User: A phenylalanine sits on a strand of my target, a WbqC family protein from unclassified Flavobacteriales, beside an alanine and two isoleucines. A helical minibinder is modelled over that patch.

Target sequence: MLSKDFIVLPSAYLPPISYYYFLSKNEAAIIDIHENFIKRSIRNRAYLLGPNGHILLTVPKRKTMFRSMNKIEIFKISKWTRKHWKAITSCYNSSPYFKYYKDDFENIYSFKHNYLFELNKRLNDLILDILKIKCNCIYSADYVITQNKEMDFRQHKYLQKFNYSKVFKEHNNKNELSIIDLIFNLGPDSKKYLKSIYI

Starting binder: GKEEKARKVKAYREILWKILMKLVKLNKEAKSDEVKKQIAKVATEILFYRRKAKENFKEEETKEFVAKARKAFEELKAKVKIANAIIDQ

Structure prediction before any mutation:
């Protein structure tokens, strides 16, 4: 049963498996789009598992004076959507469930996204629907101030390793894989897997 | 006693949850970014107050907050209707 009334999360790109574990255990989450963007974090980076180990995807952002997450713009001149989709396909084309979900994900990558948080929201909505997670995500109106650090996951380090059948051998790498690794390998059983683990 | 207080806390927290769910639905219907932001602000206030009521229940304060939350929902419902109509033109 739920351990907290709600949690606070960052807006994240193809977030780690643990991110969705936390969403699955709570009735509501506030996603803080008014926090300052943190470089080299899940806010614009995700790890996939390819033939030679972990592959890092980074959504390119425009250089700007603005630090607030909701004002972070994607660098659209970069061919990043093609690069990311090619990488996802290479990593997961042989997975049991890639074929079933690929059109929905590819469709999101075909859209023009101006703001990073908008891309992250579209992906999160699709992922929550696939996983059948009913947590209510509320996108913040202001920077979220909380005194209770137990509910605040904005500084959480995503280093958990998860055991299930994968397309490629997982080497010794500390970085937690994106939720799409779970989805493409376990498909409809992904929710059951999330319920079966404890973090 | 403690049992009556616990029952009241549960009841008020359930009322606040129902208002929150109405706000979540309303936010999905809203087309205006400004109105969506106002809905999110009230929804956030409800989540924080619902937790506060569990940790330190004050009945009269909670009654006042519930009344405020209901009024805010009705005002936002009207704003969504007006703003969506303007956008749909």
């Amino acid at each position: 049963m739920l351990s907290k009334d709600f949690i606070v999360l960052p807006s994240a790109y193809l977030p780690p498996i643990s991110y969705y574990y936390f969403l699955s255990k709570n009735e509501a989450a506030i996603i803080d789009i008014h926090e300052n963007f943190i470089k080299r974090s899940i806010r614009n980076r995700a790890y996939l598992l390819g033939p030679n180990g972990h592959i890092l995807l980074t959504v390119p952002k425009r250089k700007t004076m603005f630090r607030s997450m909701n004002k972070i713009e994607i660098f659209k001149i970069s061919k990043w959507t093609r690069k990311h989709w090619k990488a996802i396909t290479s990593c997961y084309n042989s997975s049991p469930y890639f074929k079933y979900y690929k059109d929905d994900f590819e469709n999101i990558y075909s859209f023009k996204h101006n703001y990073l948080f908008e891309l992250n929201k579209r992906l999160n909505d699709l992922i929550l629907d696939i996983l059948k997670i009913k947590c209510n995500c509320i996108y913040s109106a202001d920077y979220v101030i909380t005194q209770n650090k137990e509910m605040d996951f904005r500084q959480h380090k995503y280093l958990q390793k998860f055991n299930y059948s994968k397309v490629f051998k997982e080497h010794n790498n500390k970085n937690e894989l994106s939720i799409i690794d779970l989805i493409f390998n376990l498909g409809p059983d992904s929710k059951k897997y999330l319920k079966s683990i404890y973090i | 006693g403690k049992e009556e207080k616990a029952r009241k806390v549960k009841a008020y927290r359930e009322i606040l949850w129902k208002i929150l769910m109405k706000l979540v639905k309303l936010n999905k219907e809203a087309k205006s970014d400004e109105v969506k932001k106002q809905i999110a602000k009230v929804a956030t206030e409800i989540l924080f107050y619902r937790r506060k009521a569990k940790e330190n229940f004050k009945e009269e304060e909670t009654k006042e907050f519930v009344a405020k939350a209901r009024k805010a929902f009705e005002e936002l419902k009207a704003k969504v209707k007006i703003a969506n109509a303007i956008i749909d033109q």

How should I read the comparisons?

Model: Every structure and binding outcome here is a computer prediction, with nothing measured. Each mutant makes one change to the binder and is compared with the reference, the best design so far.

User: Binder Lys54, on helix 2, forms a salt bridge with target Asp5. Would K54I upgrade predicted binding?

Model: No, it is more of a wash. Ile54 finds no lasting contact, which suggests this bridge is dispensable. The starting design remains the reference.

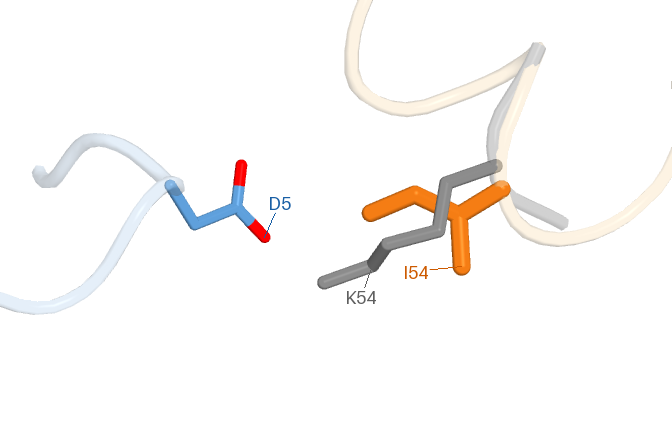
K54I near Asp5, with the old side chain gray, the new one orange and target residues blue. Dashes in these pictures mark polar contacts in a single prediction; the discussion ignores those that don't recur across predictions.

User: Leu47, on helix 2, rests against target Phe6, Ala28, Ile30 and Ile138. Judge L47Y: does predicted binding drop?

Model: Yes, sharply, and no reliable pose emerges. Tyrosine's rigid ring and hydroxyl may fit this greasy patch poorly.

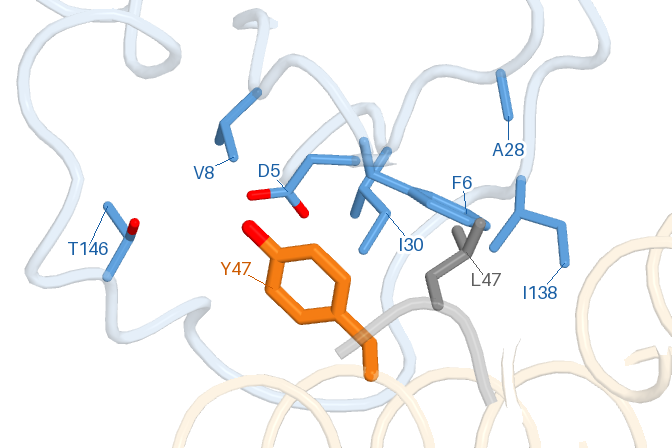
L47Y with target Phe6, Ala28, Ile30 and Ile138.

User: Glu64, on helix 3, has no lasting target contact. Does modelled binding survive E64K intact?

Model: No, it weakens greatly, although Lys64 stays clear of the target too. Binder Arg51 gains a bridge to target Asp5 while Lys54 loses its own, and binder Lys37 leaves target Ala141. These contacts don't readily explain so large a loss.

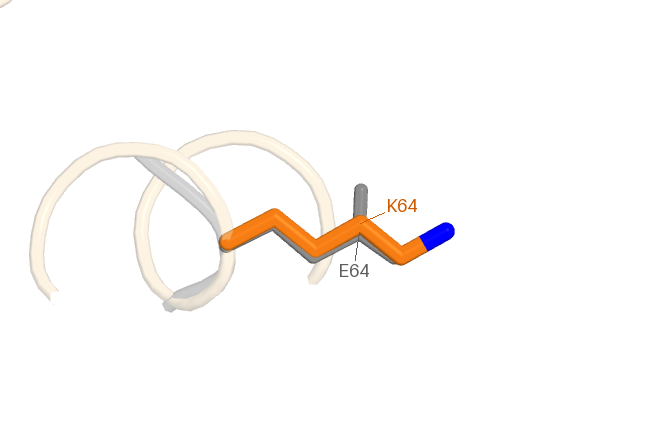
E64K, with the old binder overlaid on the new pose and no target residue close enough to draw.

User: Suppose Leu47, with its four hydrophobic partners, shrinks through L47A. Is that a predicted upgrade?

Model: No, a major downgrade. Ala47 reaches only target Phe6, the pose shifts, and the binder loses other contacts with target Ala28, Asn136 and Ile138. A methyl group probably leaves the patch underfilled.

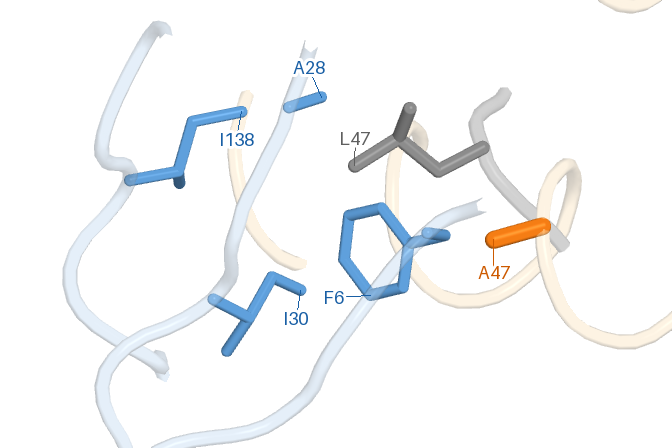
L47A with target Phe6, Ala28, Ile30 and Ile138.

User: Leu20, on helix 1, only grazes target Ile138. Does predicted binding fall with L20K?

Model: Yes, steeply, and the binder's placement becomes uncertain. A charge is probably unwelcome so near the hydrophobic patch.

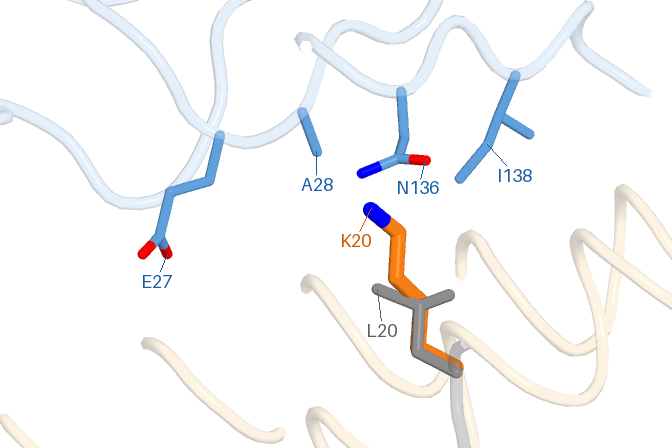
L20K overlaid on the earlier pose, near target Glu27, Ala28, Asn136 and Ile138.

User: Ala40, on helix 2, brushes target Ile138, Tyr139 and Ala141. Is binding expected to survive A40F?

Model: Yes, intact. Phe40 lies against target Ile30, Ile138, Ser140, Ala141 and Val144, and binder Val24 reaches Ile138. However, binder Ala43 and Leu47 lose Ile138, and Leu47 also loses Ala28. Gains and losses seem to cancel, and the change is not kept.

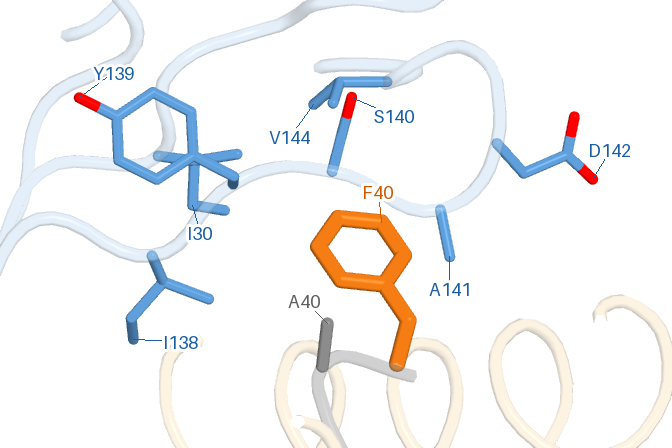
A40F with target Ile30, Ile138, Ser140, Ala141 and Val144.

User: Arg13, on helix 1, also pairs with target Asp5. Would swapping in R13H improve predicted binding?

Model: No, it is far worse. His13 holds no target contact, and the pose slides, bringing binder Trp17 onto target Lys4, Asp5 and Phe6. Shorter and mostly neutral, histidine likely cannot replace a bridge that helps position helix 1.

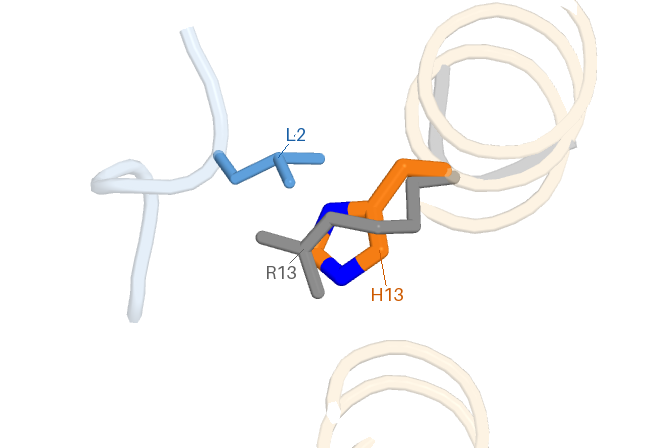
R13H near target Leu2, with the old binder overlaid on the new pose.

User: Trp17, on helix 1, leans on target Glu27 and Ala28. Judge W17K: does computed binding drop?

Model: Yes, heavily, leaving no trustworthy pose. Lysine could in principle pair with Glu27, but the broad indole surface seems to matter more.

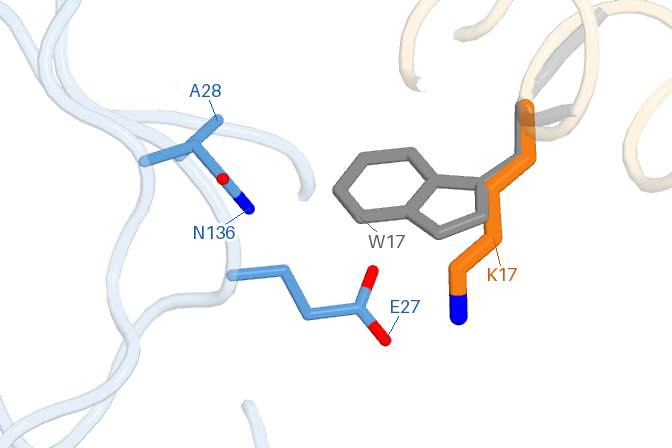
W17K overlaid on the earlier pose, near target Glu27, Ala28 and Asn136.

User: Back at Leu47, over target Phe6, Ala28, Ile30 and Ile138, does predicted binding withstand L47W?

Model: Yes, it stays about level, in a shifted pose. Trp47 hydrogen-bonds to target Asp5 and meets Phe6, Val8, Ile30, Val144 and Gln147, while binder Arg13 loses its bridge. The ring apparently fits through a rearrangement that brings no net gain, so the reference keeps leucine.

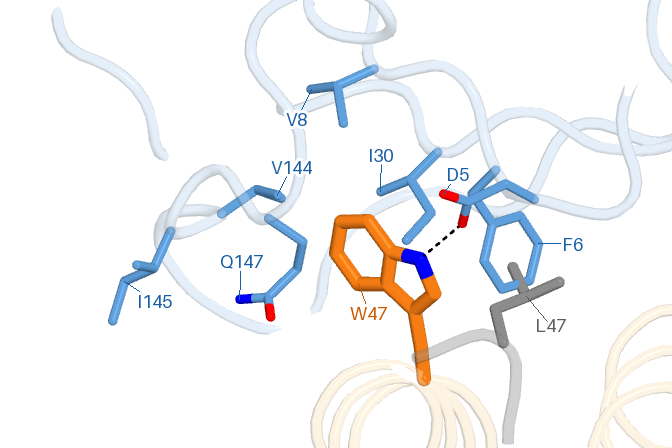
L47W with target Asp5, Phe6, Val8, Ile30, Val144 and Gln147.

User: Ala43, on helix 2, touches target Ile138. Suppose it takes the change A43E. Is an upgrade predicted?

Model: No, a downgrade. The binder adopts a different pose, with Glu43 resting on and hydrogen-bonding to target Tyr100. A carboxylate probably sits badly against Ile138.

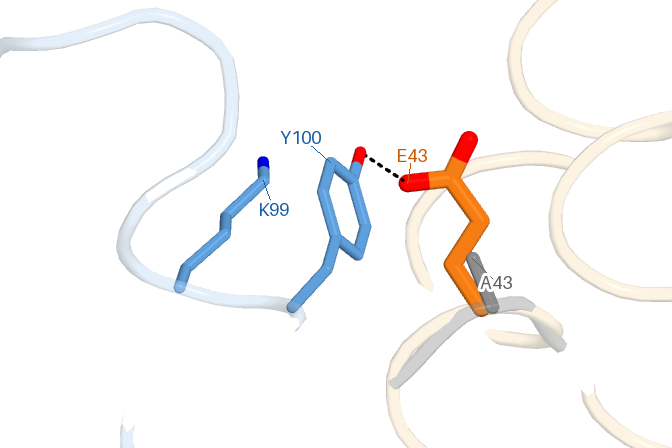
A43E near target Lys99 and Tyr100, with the old binder overlaid on the new pose.

User: At that same Ala43, beside target Ile138, does A43Q lower predicted binding?

Model: No, it climbs, and this mutant becomes the reference. Gln43 still touches Ile138, so the contacts alone don't explain the gain. Glutamine may cover more of it than alanine does, without glutamate's charge.

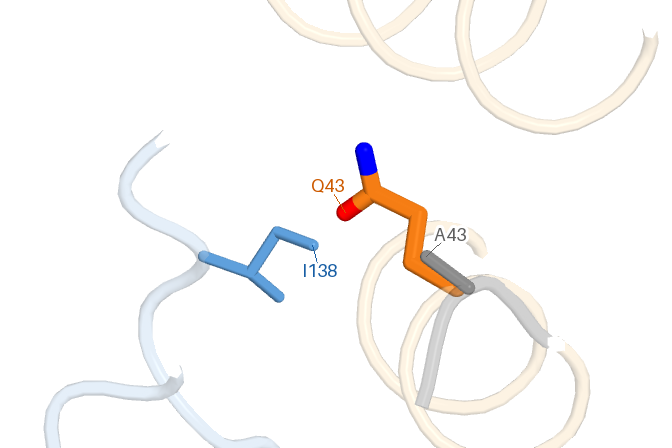
A43Q with target Ile138.

User: With Gln43 now against target Ile138, does modelled binding survive Q43F?

Model: No, it weakens severely. Phe43 reaches target Phe6 and Ile30 as well as Ile138, but the pose shifts. Binder Arg13 loses target Asp5, and binder Trp17 leaves target Glu27 and Ala28. The ring's bulk seems to displace helix 1 from its contacts.

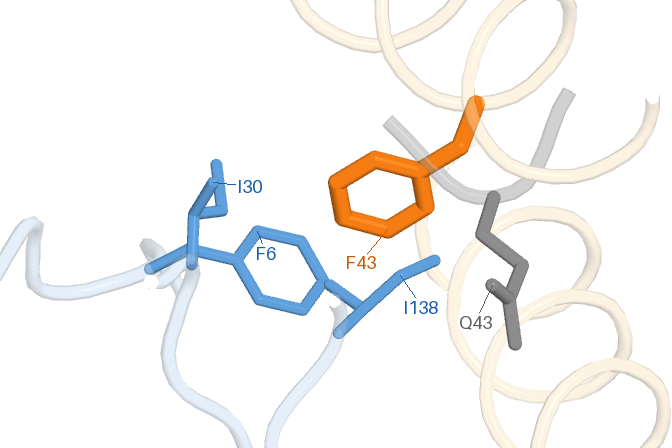
Q43F with target Phe6, Ile30 and Ile138.

User: Phe48, on helix 2, nestles against target Phe6, Val144 and Met151. Would F48Y be a predicted upgrade?

Model: No, a large downgrade. Tyr48 keeps Phe6 and hydrogen-bonds to the backbone of target Ile145, but loses Val144 and Met151. The new bond apparently cannot repay the lost hydrophobic contact.

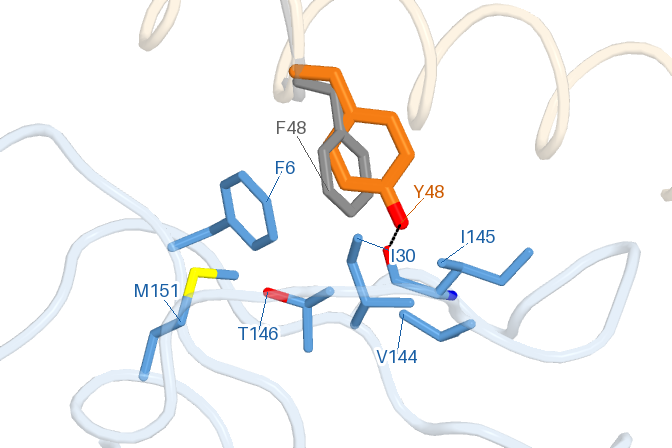
F48Y with target Phe6, Val144, Ile145 and Met151.

User: Leu47 still covers its four target partners. Judge L47V: is binding expected to drop?

Model: Yes, a long way, with no dependable pose. Valine is hydrophobic too, but probably lacks the reach, and its branching suits a helix less well.

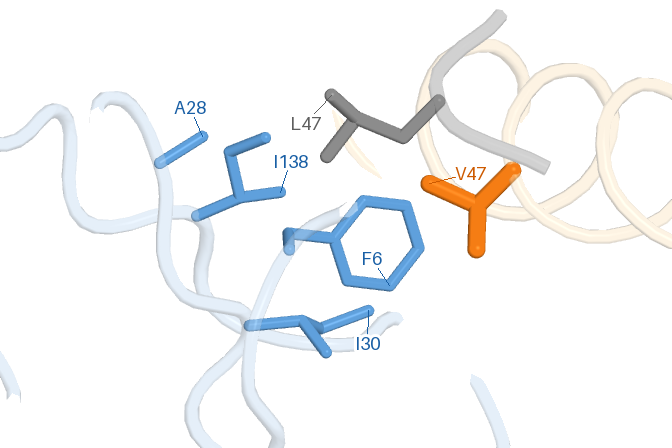
L47V with target Phe6, Ala28, Ile30 and Ile138.

User: What about replacing that same Leu47 now that the reference carries Gln43? Does predicted binding survive L47W?

Model: No, this time it weakens drastically, and no convincing pose is found. Only position 43, one helical turn away, differs from the earlier tryptophan mutant. Glutamine there may obstruct the rearrangement that accommodated the ring.

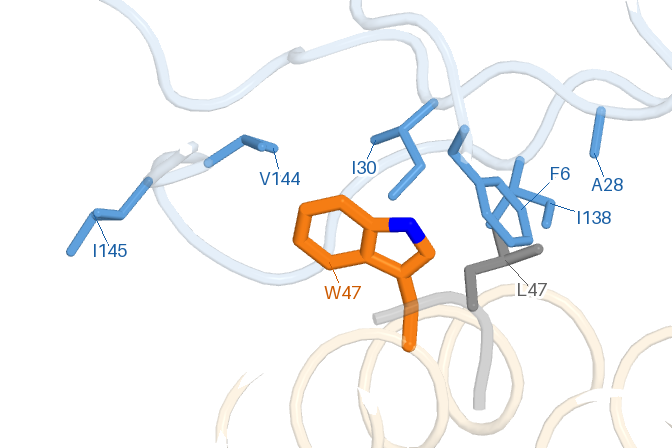
L47W in the Gln43 binder, with target Phe6, Ala28, Ile30 and Ile138.

User: Met21, on helix 1, lies against target Asn136. Would M21W upgrade computed binding?

Model: No, it is a steep downgrade. Trp21 touches the same residue, so the contacts give no explanation. Methionine's flexibility may suit this spot better.

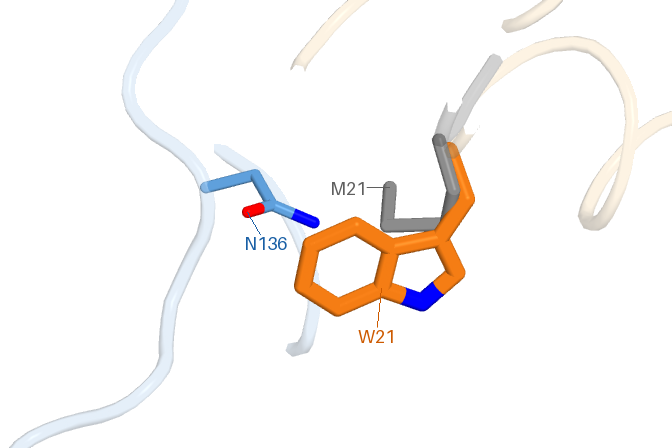
M21W with target Asn136.

User: Leu20 still only skims target Ile138. Does predicted binding drop with L20F?

Model: No, it rises, making this mutant the reference. Phe20 settles against target Ala28, Asn136 and Ile138. The larger nonpolar side chain likely fills space that leucine leaves open, without the charge lysine brings.

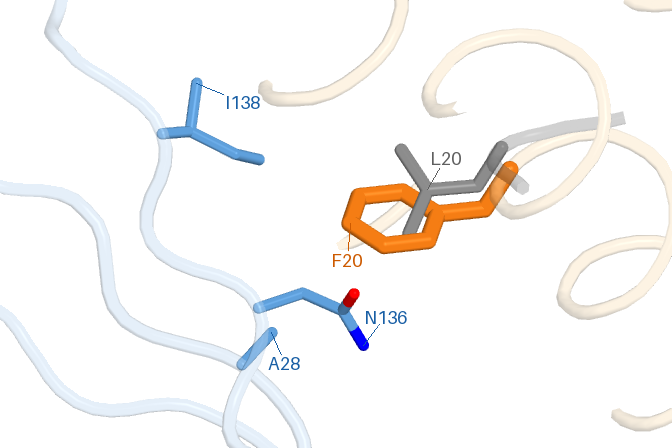
L20F with target Ala28, Asn136 and Ile138.

User: Ala40 lightly touches target Ile138, Tyr139 and Ala141. Does modelled binding come through A40S intact?

Model: Yes, essentially unchanged. Ser40 hydrogen-bonds to the backbone of target Tyr139, perhaps just replacing a bond to water. The reference keeps alanine.

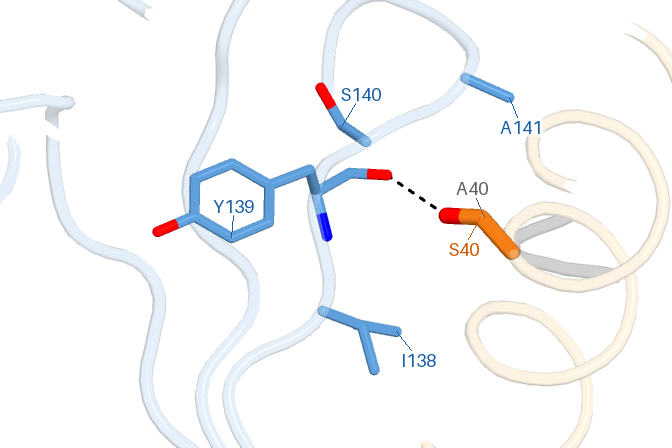
A40S with target Ile138, Tyr139, Ser140 and Ala141.

User: Which design comes out best overall?

Model: The one carrying A43Q and L20F. It is predicted to bind far better than the start, with a confidently modelled interface.

Final binder: GKEEKARKVKAYREILWKIFMKLVKLNKEAKSDEVKKQIAKVQTEILFYRRKAKENFKEEETKEFVAKARKAFEELKAKVKIANAIIDQ

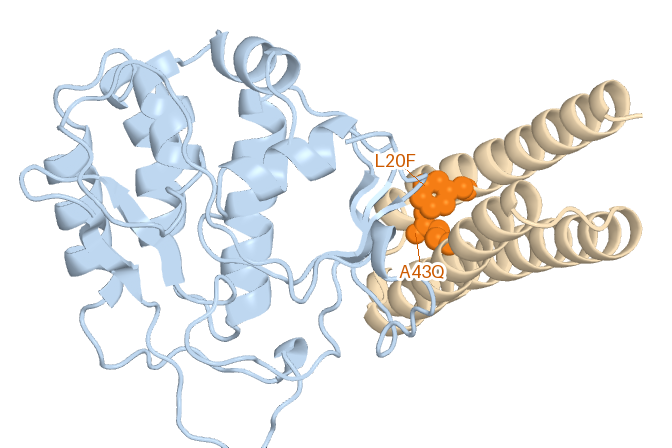
The final complex, with the target pale blue, the binder pale orange and the changed side chains as orange spheres.

User: So what does this target want from a binder?

Model: The predictions favor closely fitted hydrophobic cover for target Phe6, Ala28, Ile30 and Ile138. On binder helix 2, that means leucine at 47, phenylalanine at 48 reaching target Val144, and neutral, flexible glutamine at 43. On helix 1, they favor phenylalanine at 20, tryptophan at 17 over target Glu27 and Ala28, methionine at 21 against target Asn136, and arginine at 13 to pair with target Asp5. Binder positions 40 and 54 tolerate the changes tried, without gain.

They disfavor lysine at 17 or 20, glutamate or phenylalanine at 43, tryptophan at 21, tyrosine at 47 or 48, and smaller side chains at 47. Tryptophan at 47 is tolerated with Ala43 but not with Gln43, and Glu64 is best retained despite lying off the interface. Extra contacts alone are no guarantee: both predicted gains come from fitting beside target Ile138 while preserving the pose.